A nanobody against a STAS domain-containing protein

The surface in question is a mostly helical face, with a few adjoining loop residues, on a STAS domain-containing protein from Amycolatopsis magusensis. Nothing here has been tested at the bench: the structures and all effects on binding come from a model.

Target sequence: MNTLTVATKTSSEGAVLVVAGDLDFASAPLVREALEGVQVTAGQSLVLDLGGMTFCDSGGLTALVAARHQAVEAGAEIVLAAVPEHTRRILKLVGLESLFVLRPQA

Starting nanobody: QVQLQESGGGLVQAGGSLRLSCAASAAIDPAAVMGWYRQAPGKERAAAAAALSEDLTVAADSVKGRFTISRDNAKNTVYLQMNSLKPEDTAVYYCAALELSPGLTRYWGQGTQVTVSS

A model of the two together, with the target as the first chain:
Amino acid sequence: MNTLTVATKTSSEGAVLVVAGDLDFASAPLVREALEGVQVTAGQSLVLDLGGMTFCDSGGLTALVAARHQAVEAGAEIVLAAVPEHTRRILKLVGLESLFVLRPQA
Amino acid sequence: QVQLQESGGGLVQAGGSLRLSCAASAAIDPAAVMGWYRQAPGKERAAAAAALSEDLTVAADSVKGRFTISRDNAKNTVYLQMNSLKPEDTAVYYCAALELSPGLTRYWGQGTQVTVSS
């Protein structure tokens, strides 16, 4: 089990949340808390850098959807960067893949 | 080992409604994703809607606003309310449970036919 960390970076282009560790029911609130400190606007992007994420369950998926909801409400693009192959397969199987822009790197 | 059984399919005119139910033979992990998938003639099976929890659901763009998934973990049951049905919604609908831990395991139901006539 890897402790989840979330680091936020902001710029004129929007925000990047760097997520590392296990993203699950217990740790998903940390992502939601980080999102509360983020403001994005139309034309910007909200990027979740998932390159350091080591695990994701349905609680983790709810955090990704929460980030999307925030971006869409602001008129911003929602991007998942460096999605681990295990998680990418899960997104495809559950039908969530099309809800995000996927990039190989942040 | 979990068995999923769909019900509620049938023939309906365009603009009509159907409600699908999916009963599980045993308790499903609350952390599992429950979903409805559909396969139209000559097409691959595709996700229609998924319930990530009792309170958080997603739907494919083609059915958004028309289909509503819900899950009742206490009853081990998932529902799909289908409104404003169109002929292109004609397909076999499958219930699925996706358990994400410890490994990735997906259980399928046997499918129920939905036919929407013009």

Residues are numbered sequentially along each chain, not by an antibody scheme. The starting nanobody, which the model cannot place reliably on the target, serves as the first best design so far.

The first mutant combines L56I and V58G in CDR2 with R106P in CDR3. In their presence, predicted binding to the target appears diminished. Neither parent nor mutant docks convincingly, so there are no contacts to explain the difference, and the edits are dropped.

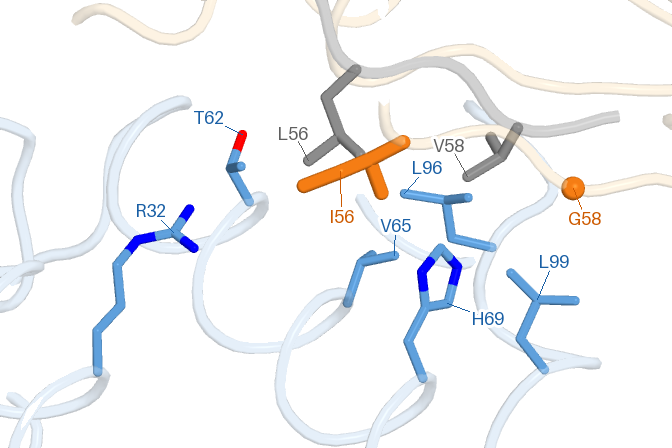
L56I and V58G near target T62, V65, L96 and L99, with old side chains gray, new ones orange and target residues blue. Dashes in these pictures mark polar contacts in a single prediction; a bond that most other predictions lack is treated as absent in the text.

Provided L52S in CDR2 and L100T and L104F in CDR3 are present, the binder's hold on the target is expected to loosen. Two leucines give way to small polar residues and a third to an aromatic ring. The placement remains uncertain, so no single edit can be blamed. The starting design stays.

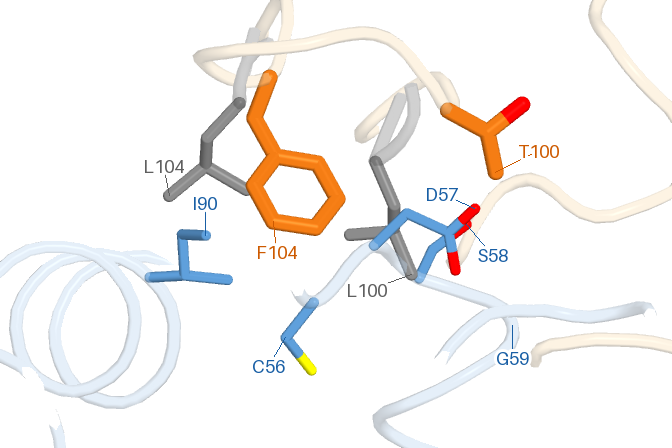
L100T and L104F near target D57, S58 and I90, with the old binder laid onto the new pose.

Assuming the binder acquires L52I and L56F in CDR2 and S101G in CDR3, the modelled complex will be about as stable as before. A defined pose does emerge: binder I52 lies against target S58, L61, T62 and V65, binder F56 meets target T62, V65 and A66, and binder G101 grazes target H86. These contacts bring no clear gain, and the edits are not kept.

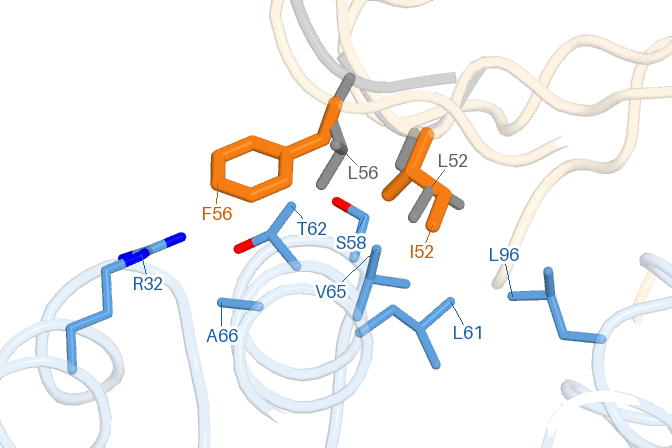
L52I and L56F beside target S58, L61, T62, V65 and A66.

The variant with A31N in CDR1 and L56S and V58L in CDR2, set against the best design so far, is predicted to be a stronger binder. Where the parent has no reliable placement, binder N31 now rests on target F25 and forms a backbone hydrogen bond with target S58. Binder S56 sits against target T62, and binder L58 reaches the hydrophobic group of target V65, L96 and L99. Pairing polar contacts with buried nonpolar surface plausibly settles the pose, though the credit cannot be divided. All three edits carry forward.

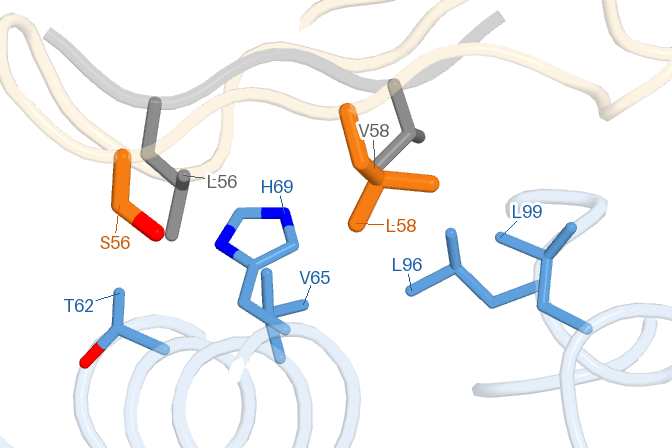
V58L and L56S beside target T62, V65, L96 and L99.

In the presence of V33I in CDR1, L52Y in CDR2 and R106Y in CDR3, computed binding appears greatly diminished. In the parent, binder V33 touches target V94, binder L52 covers target L61, T62 and V65, and binder R106 leans on target L93 and hydrogen-bonds to its backbone. With all three changed, the model loses the pose, and the mutant is set aside.

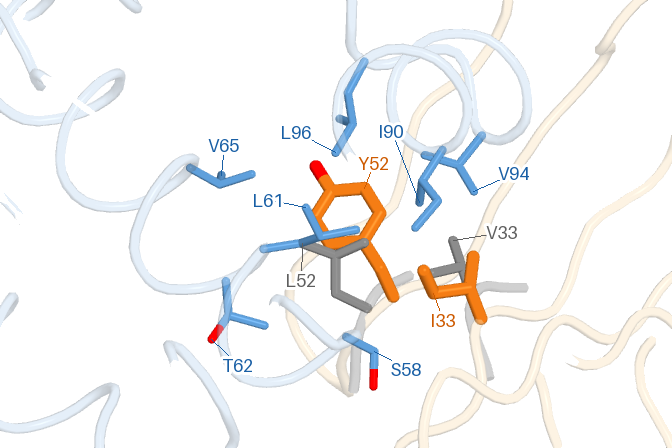
L52Y and V33I near target L61, T62, V65 and V94.

Provided L52Y is present on its own, the binder's hold is predicted to loosen. This edit is enough to leave the placement uncertain. The leucine fits against the helix bearing target L61, T62 and V65, and a longer, rigid ring with a hydroxyl is probably hard to accommodate there. Leucine stays.

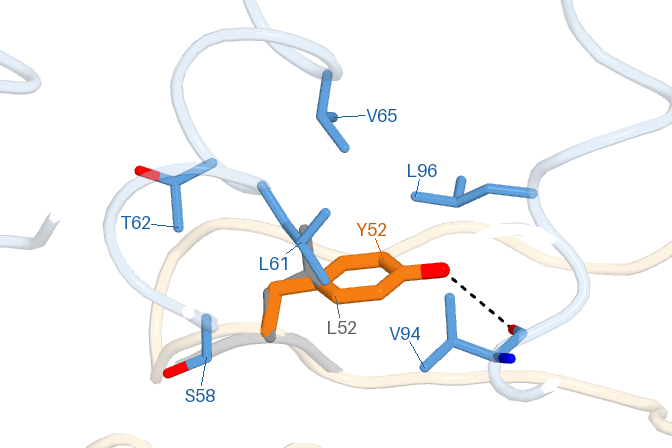
L52Y near target L61, T62 and V65.

Assuming the binder acquires A50G in CDR2, the complex is expected to be far less stable. Binder A50 only brushes target L96, yet without its methyl group no dependable pose remains. So light a contact hardly explains the loss; glycine may also make the base of CDR2 too flexible. The edit is rejected.

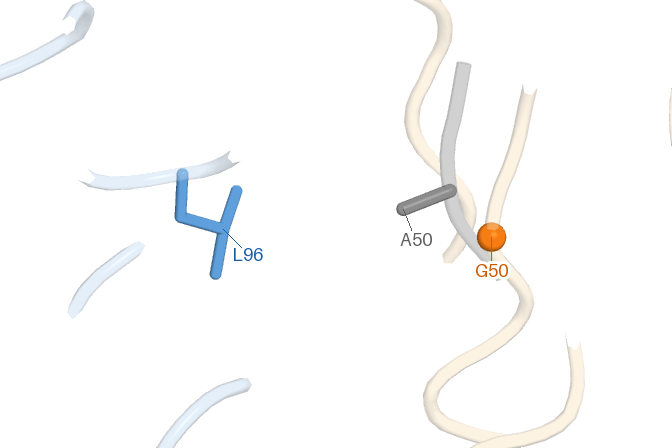
A50G near target L96.

The variant with A50V in CDR2 and S101G and P102K in CDR3, set against the best design so far, is a stronger binder in the model. Binder V50 lightly touches target V94 as well as L96, while binder positions 101 and 102 make no lasting contact before or after. Framework Y37 of the binder loses a hydrogen bond to the backbone of target L93. Valine may fill the hydrophobic space better, or the CDR3 edits may help through loop shape; the contacts do not decide between these. All three edits are kept.

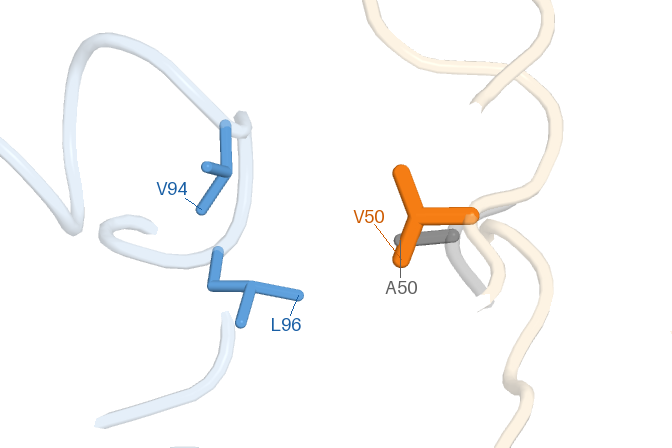
A50V beside target V94 and L96.

In the presence of L52Y on this updated background, predicted binding appears sharply diminished. Binder L52 lies on target L61 and T62 in the parent, and with tyrosine the model again finds no trustworthy placement. Having valine at nearby binder position 50 evidently does not make the ring acceptable, and the edit is dropped.

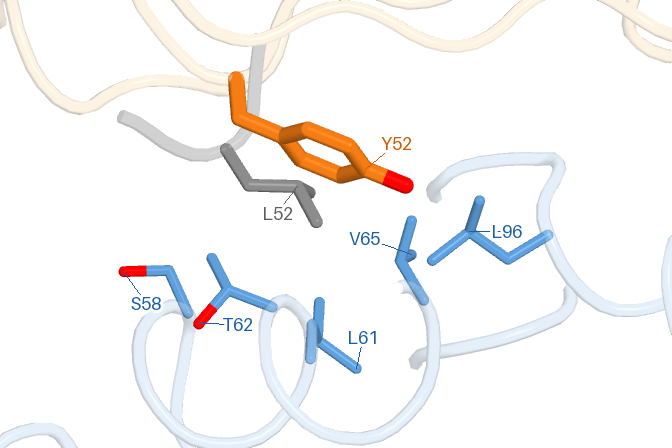
L52Y near target S58, L61, T62 and V65.

Provided V33I in CDR1, S56N in CDR2 and R106L in CDR3 are present, the modelled hold will loosen. Binder residue 33 shifts from target V94 to target S58, and binder N56 only skims target T62, where serine sat snugly. Binder L106 touches target L93 but has no side-chain donor to replace arginine's hydrogen bond to that backbone. Any of these could contribute, and none is kept.

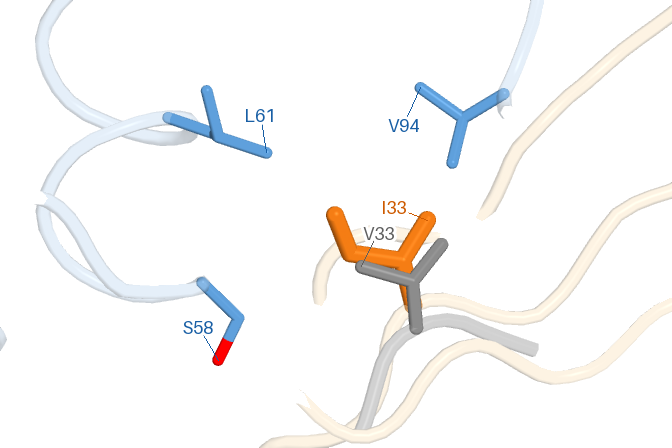
V33I near target S58, L61 and V94.

Assuming the binder acquires L58V, which restores the starting residue in CDR2, the complex is predicted to be more stable. Valine keeps leucine's contacts with target V65 and L99, and the differences lie around it. Binder V50 settles onto target L96, binder L52 regains target V65, and framework D61 of the binder forms a salt bridge with target R68, while binder L100 leaves target D57. The shorter side chain probably lets this part of the nanobody sit closer. Since the starting design also has V58, its benefit seems to depend on the other retained edits. This mutant becomes the best design so far.

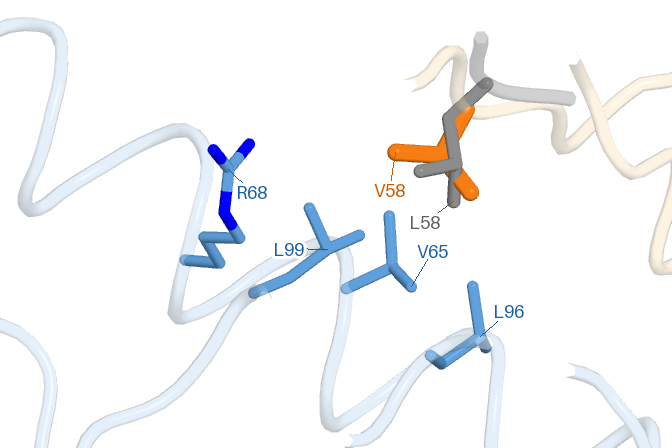
L58V beside target V65, R68, L96 and L99.

The V33Y variant, set against the best design so far, is computed to be a much weaker binder. The CDR1 valine makes a compact nonpolar contact with target V94, and with tyrosine the pose is no longer credible. The likely reason is too little room for an aromatic ring. Valine stays.

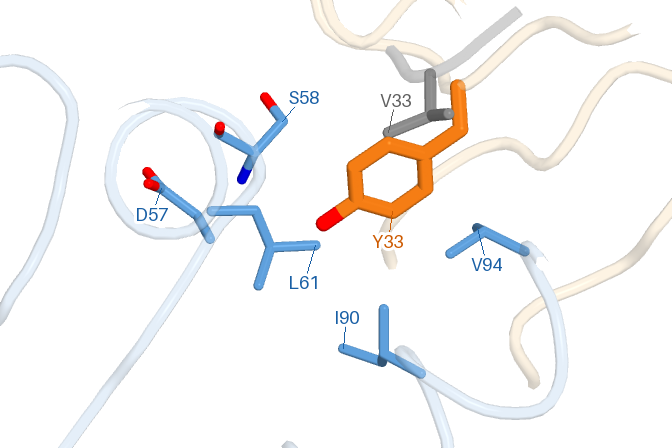
V33Y near target S58, L61, I90 and V94.

In the presence of S53F in CDR2, modelled binding appears diminished. The serine barely reaches target T62, whereas phenylalanine lies against target F25 and S58 and makes a backbone hydrogen bond to the latter. Binder L100 also returns to target D57. The contacts do not explain the decline, which shows that adding them need not improve a design. The edit is not kept.

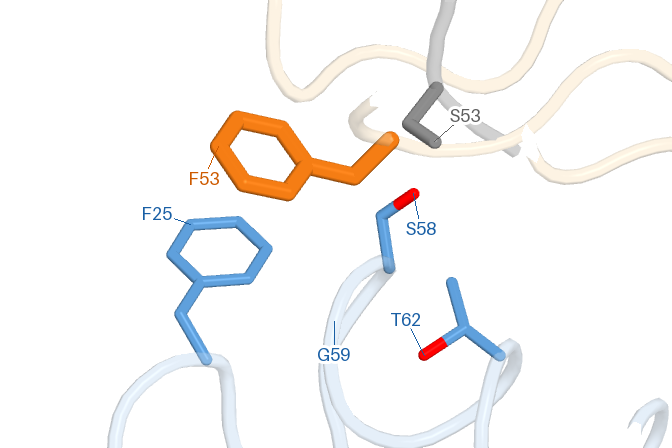
S53F beside target F25, S58 and T62.

Provided V58G is present, the binder's hold is expected to loosen greatly. Glycine has no side chain to offer target V65 and L99, and the losses spread into the binder's framework: Y37 leaves target V94, A47 leaves target G95, and D61 loses its salt bridge with target R68. Valine thus seems to anchor this side of the interface, with leucine somewhat too long and glycine too small. It is retained.

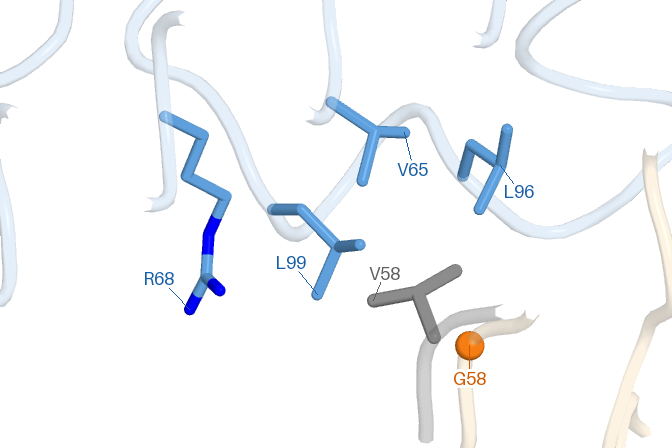
V58G near target V65, R68, L96 and L99.

Assuming the binder acquires D29F in CDR1 with L52Y and V58A in CDR2, the predicted complex will be much less stable. Binder D29 has no persistent target contact to lose, but the other edits alter both residues that lie on target V65, and the placement becomes unreliable. L52Y has already done harm alone, so little can be concluded about its companions. All are discarded.

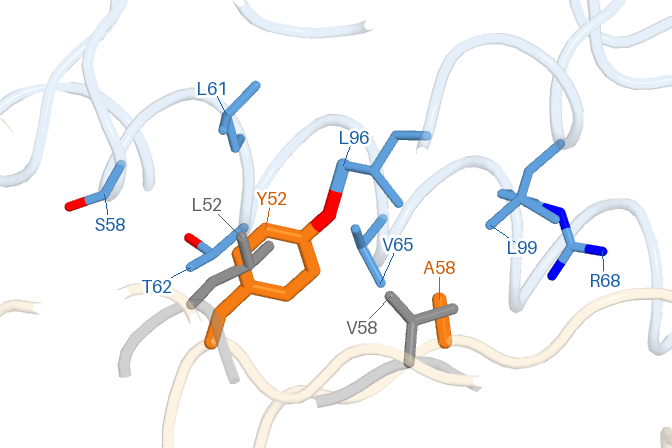
L52Y and V58A near target L61, T62, V65 and L99.

The variant with V33I, L52Y and S56Y, set against the best design so far, is predicted to be a far weaker binder. It enlarges the binder residue on target V94 and both of those lying on target T62, and no convincing pose survives. Crowding is a reasonable guess, though L52Y could be sufficient. The best design so far is unchanged.

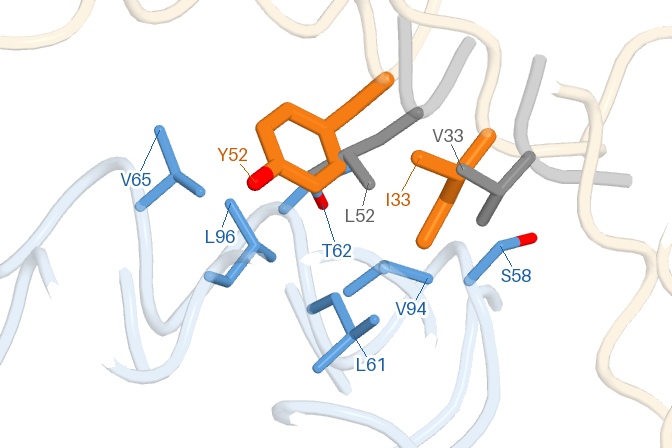
L52Y and V33I near target L61, T62, V65 and V94.

In the presence of L52Y, S53L and R106Y, computed binding appears greatly diminished. Here a pose survives, with binder Y52 on target L61, T62 and V65, like the leucine, and binder L53 on target F25 and T62. However, binder V50, S56 and V58 lose their contacts with target L96, T62 and V65, respectively, and binder Y106 no longer reaches target L93. This suggests that tyrosine can occupy position 52 but pushes its neighbors off the target, although the other edits may share the blame. None carries forward.

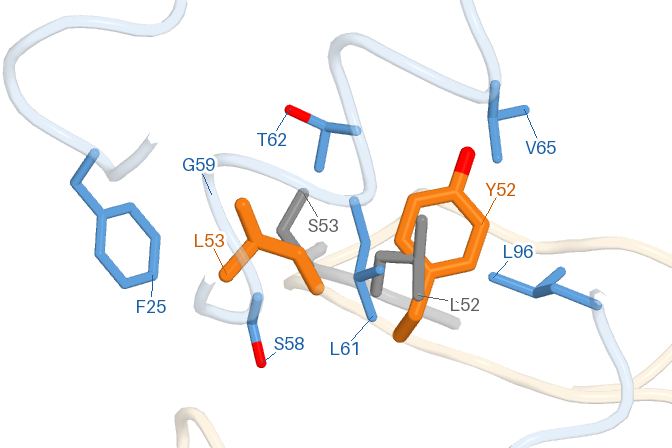
L52Y and S53L beside target F25, L61, T62 and V65.

Provided T57F is present in CDR2, the binder's predicted grip will hold about steady. Threonine only brushes target V65 and H69, and phenylalanine only brushes V65. The side chain probably points mostly away from the interface, so the ring neither helps nor obstructs. Threonine stays.

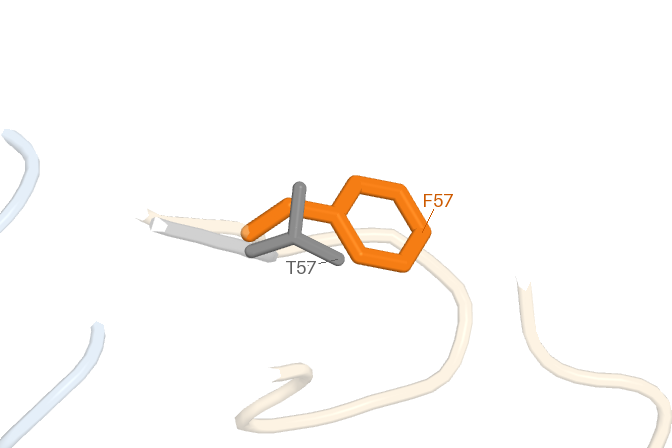
T57F, with no target residue close enough to be drawn.

Assuming the binder acquires N31D in CDR1, L52R in CDR2 and L104N in CDR3, the modelled complex will be far less stable. In the parent, binder N31 makes the backbone hydrogen bond with target S58, binder L52 covers target L61, T62 and V65, and binder L104 lies along target R89, I90 and L93. The mutant cannot be placed with confidence. Burying charged or polar groups where leucines sat is probably costly, but the edits are not separated, and all are dropped.

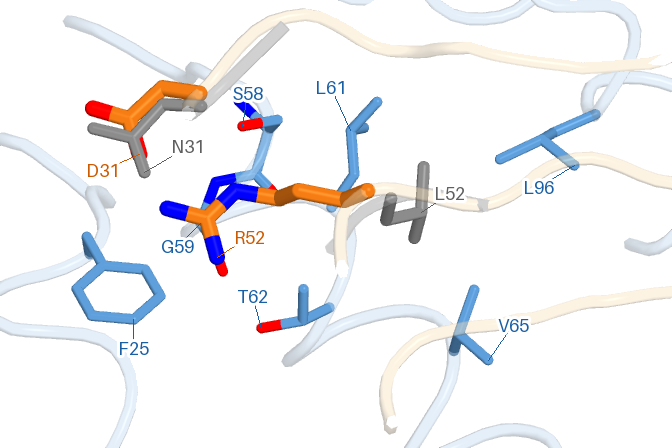
L52R and N31D near target F25, S58, L61, T62 and V65, with the variant laid onto the earlier design's pose.

The best design overall is the one produced by L58V, which differs from the start by A31N, A50V, L56S, S101G and P102K. It is predicted to bind far better than the starting nanobody, with moderate confidence in the modelled interface.

Final nanobody: QVQLQESGGGLVQAGGSLRLSCAASAAIDPNAVMGWYRQAPGKERAAAAVALSEDSTVAADSVKGRFTISRDNAKNTVYLQMNSLKPEDTAVYYCAALELGKGLTRYWGQGTQVTVSS

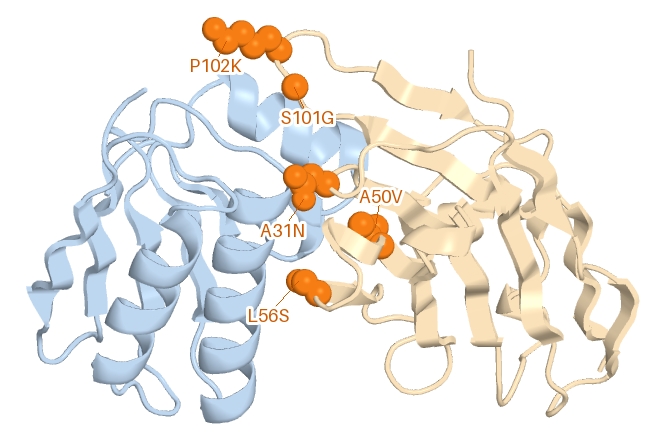
The whole final complex, with the target pale blue, the binder pale orange and side chains that differ from the start as orange spheres.

For this target, the predictions favor compact aliphatic side chains spread over a largely hydrophobic face. The best-supported choices in the binder are leucine at 52 against target L61, T62 and V65, valine at 58 against target V65 and L99, and valine at 33 against target V94. Binder position 50 appears to need a small nonpolar side chain beside target L96. The binder's CDR3 leucines 98, 100 and 104 together cover target I90, L93 and V94, and its framework Y37 and A47 meet target V94 and G95, though none of these is tested alone.

Polar contacts complete the modelled interface. Binder N31 makes a backbone hydrogen bond with target S58, binder S56 rests on target T62, binder D61 pairs with target R68, and binder Y37 and R106 hydrogen-bond to the backbone of target V94 and L93, respectively. The predictions disfavor tyrosine at binder positions 33 and 52, phenylalanine at 53, glycine at 50 and 58 and, on evidence from combined edits only, polar replacements for the contacting leucines. They favor side chains sized to let their neighbors reach the target as well.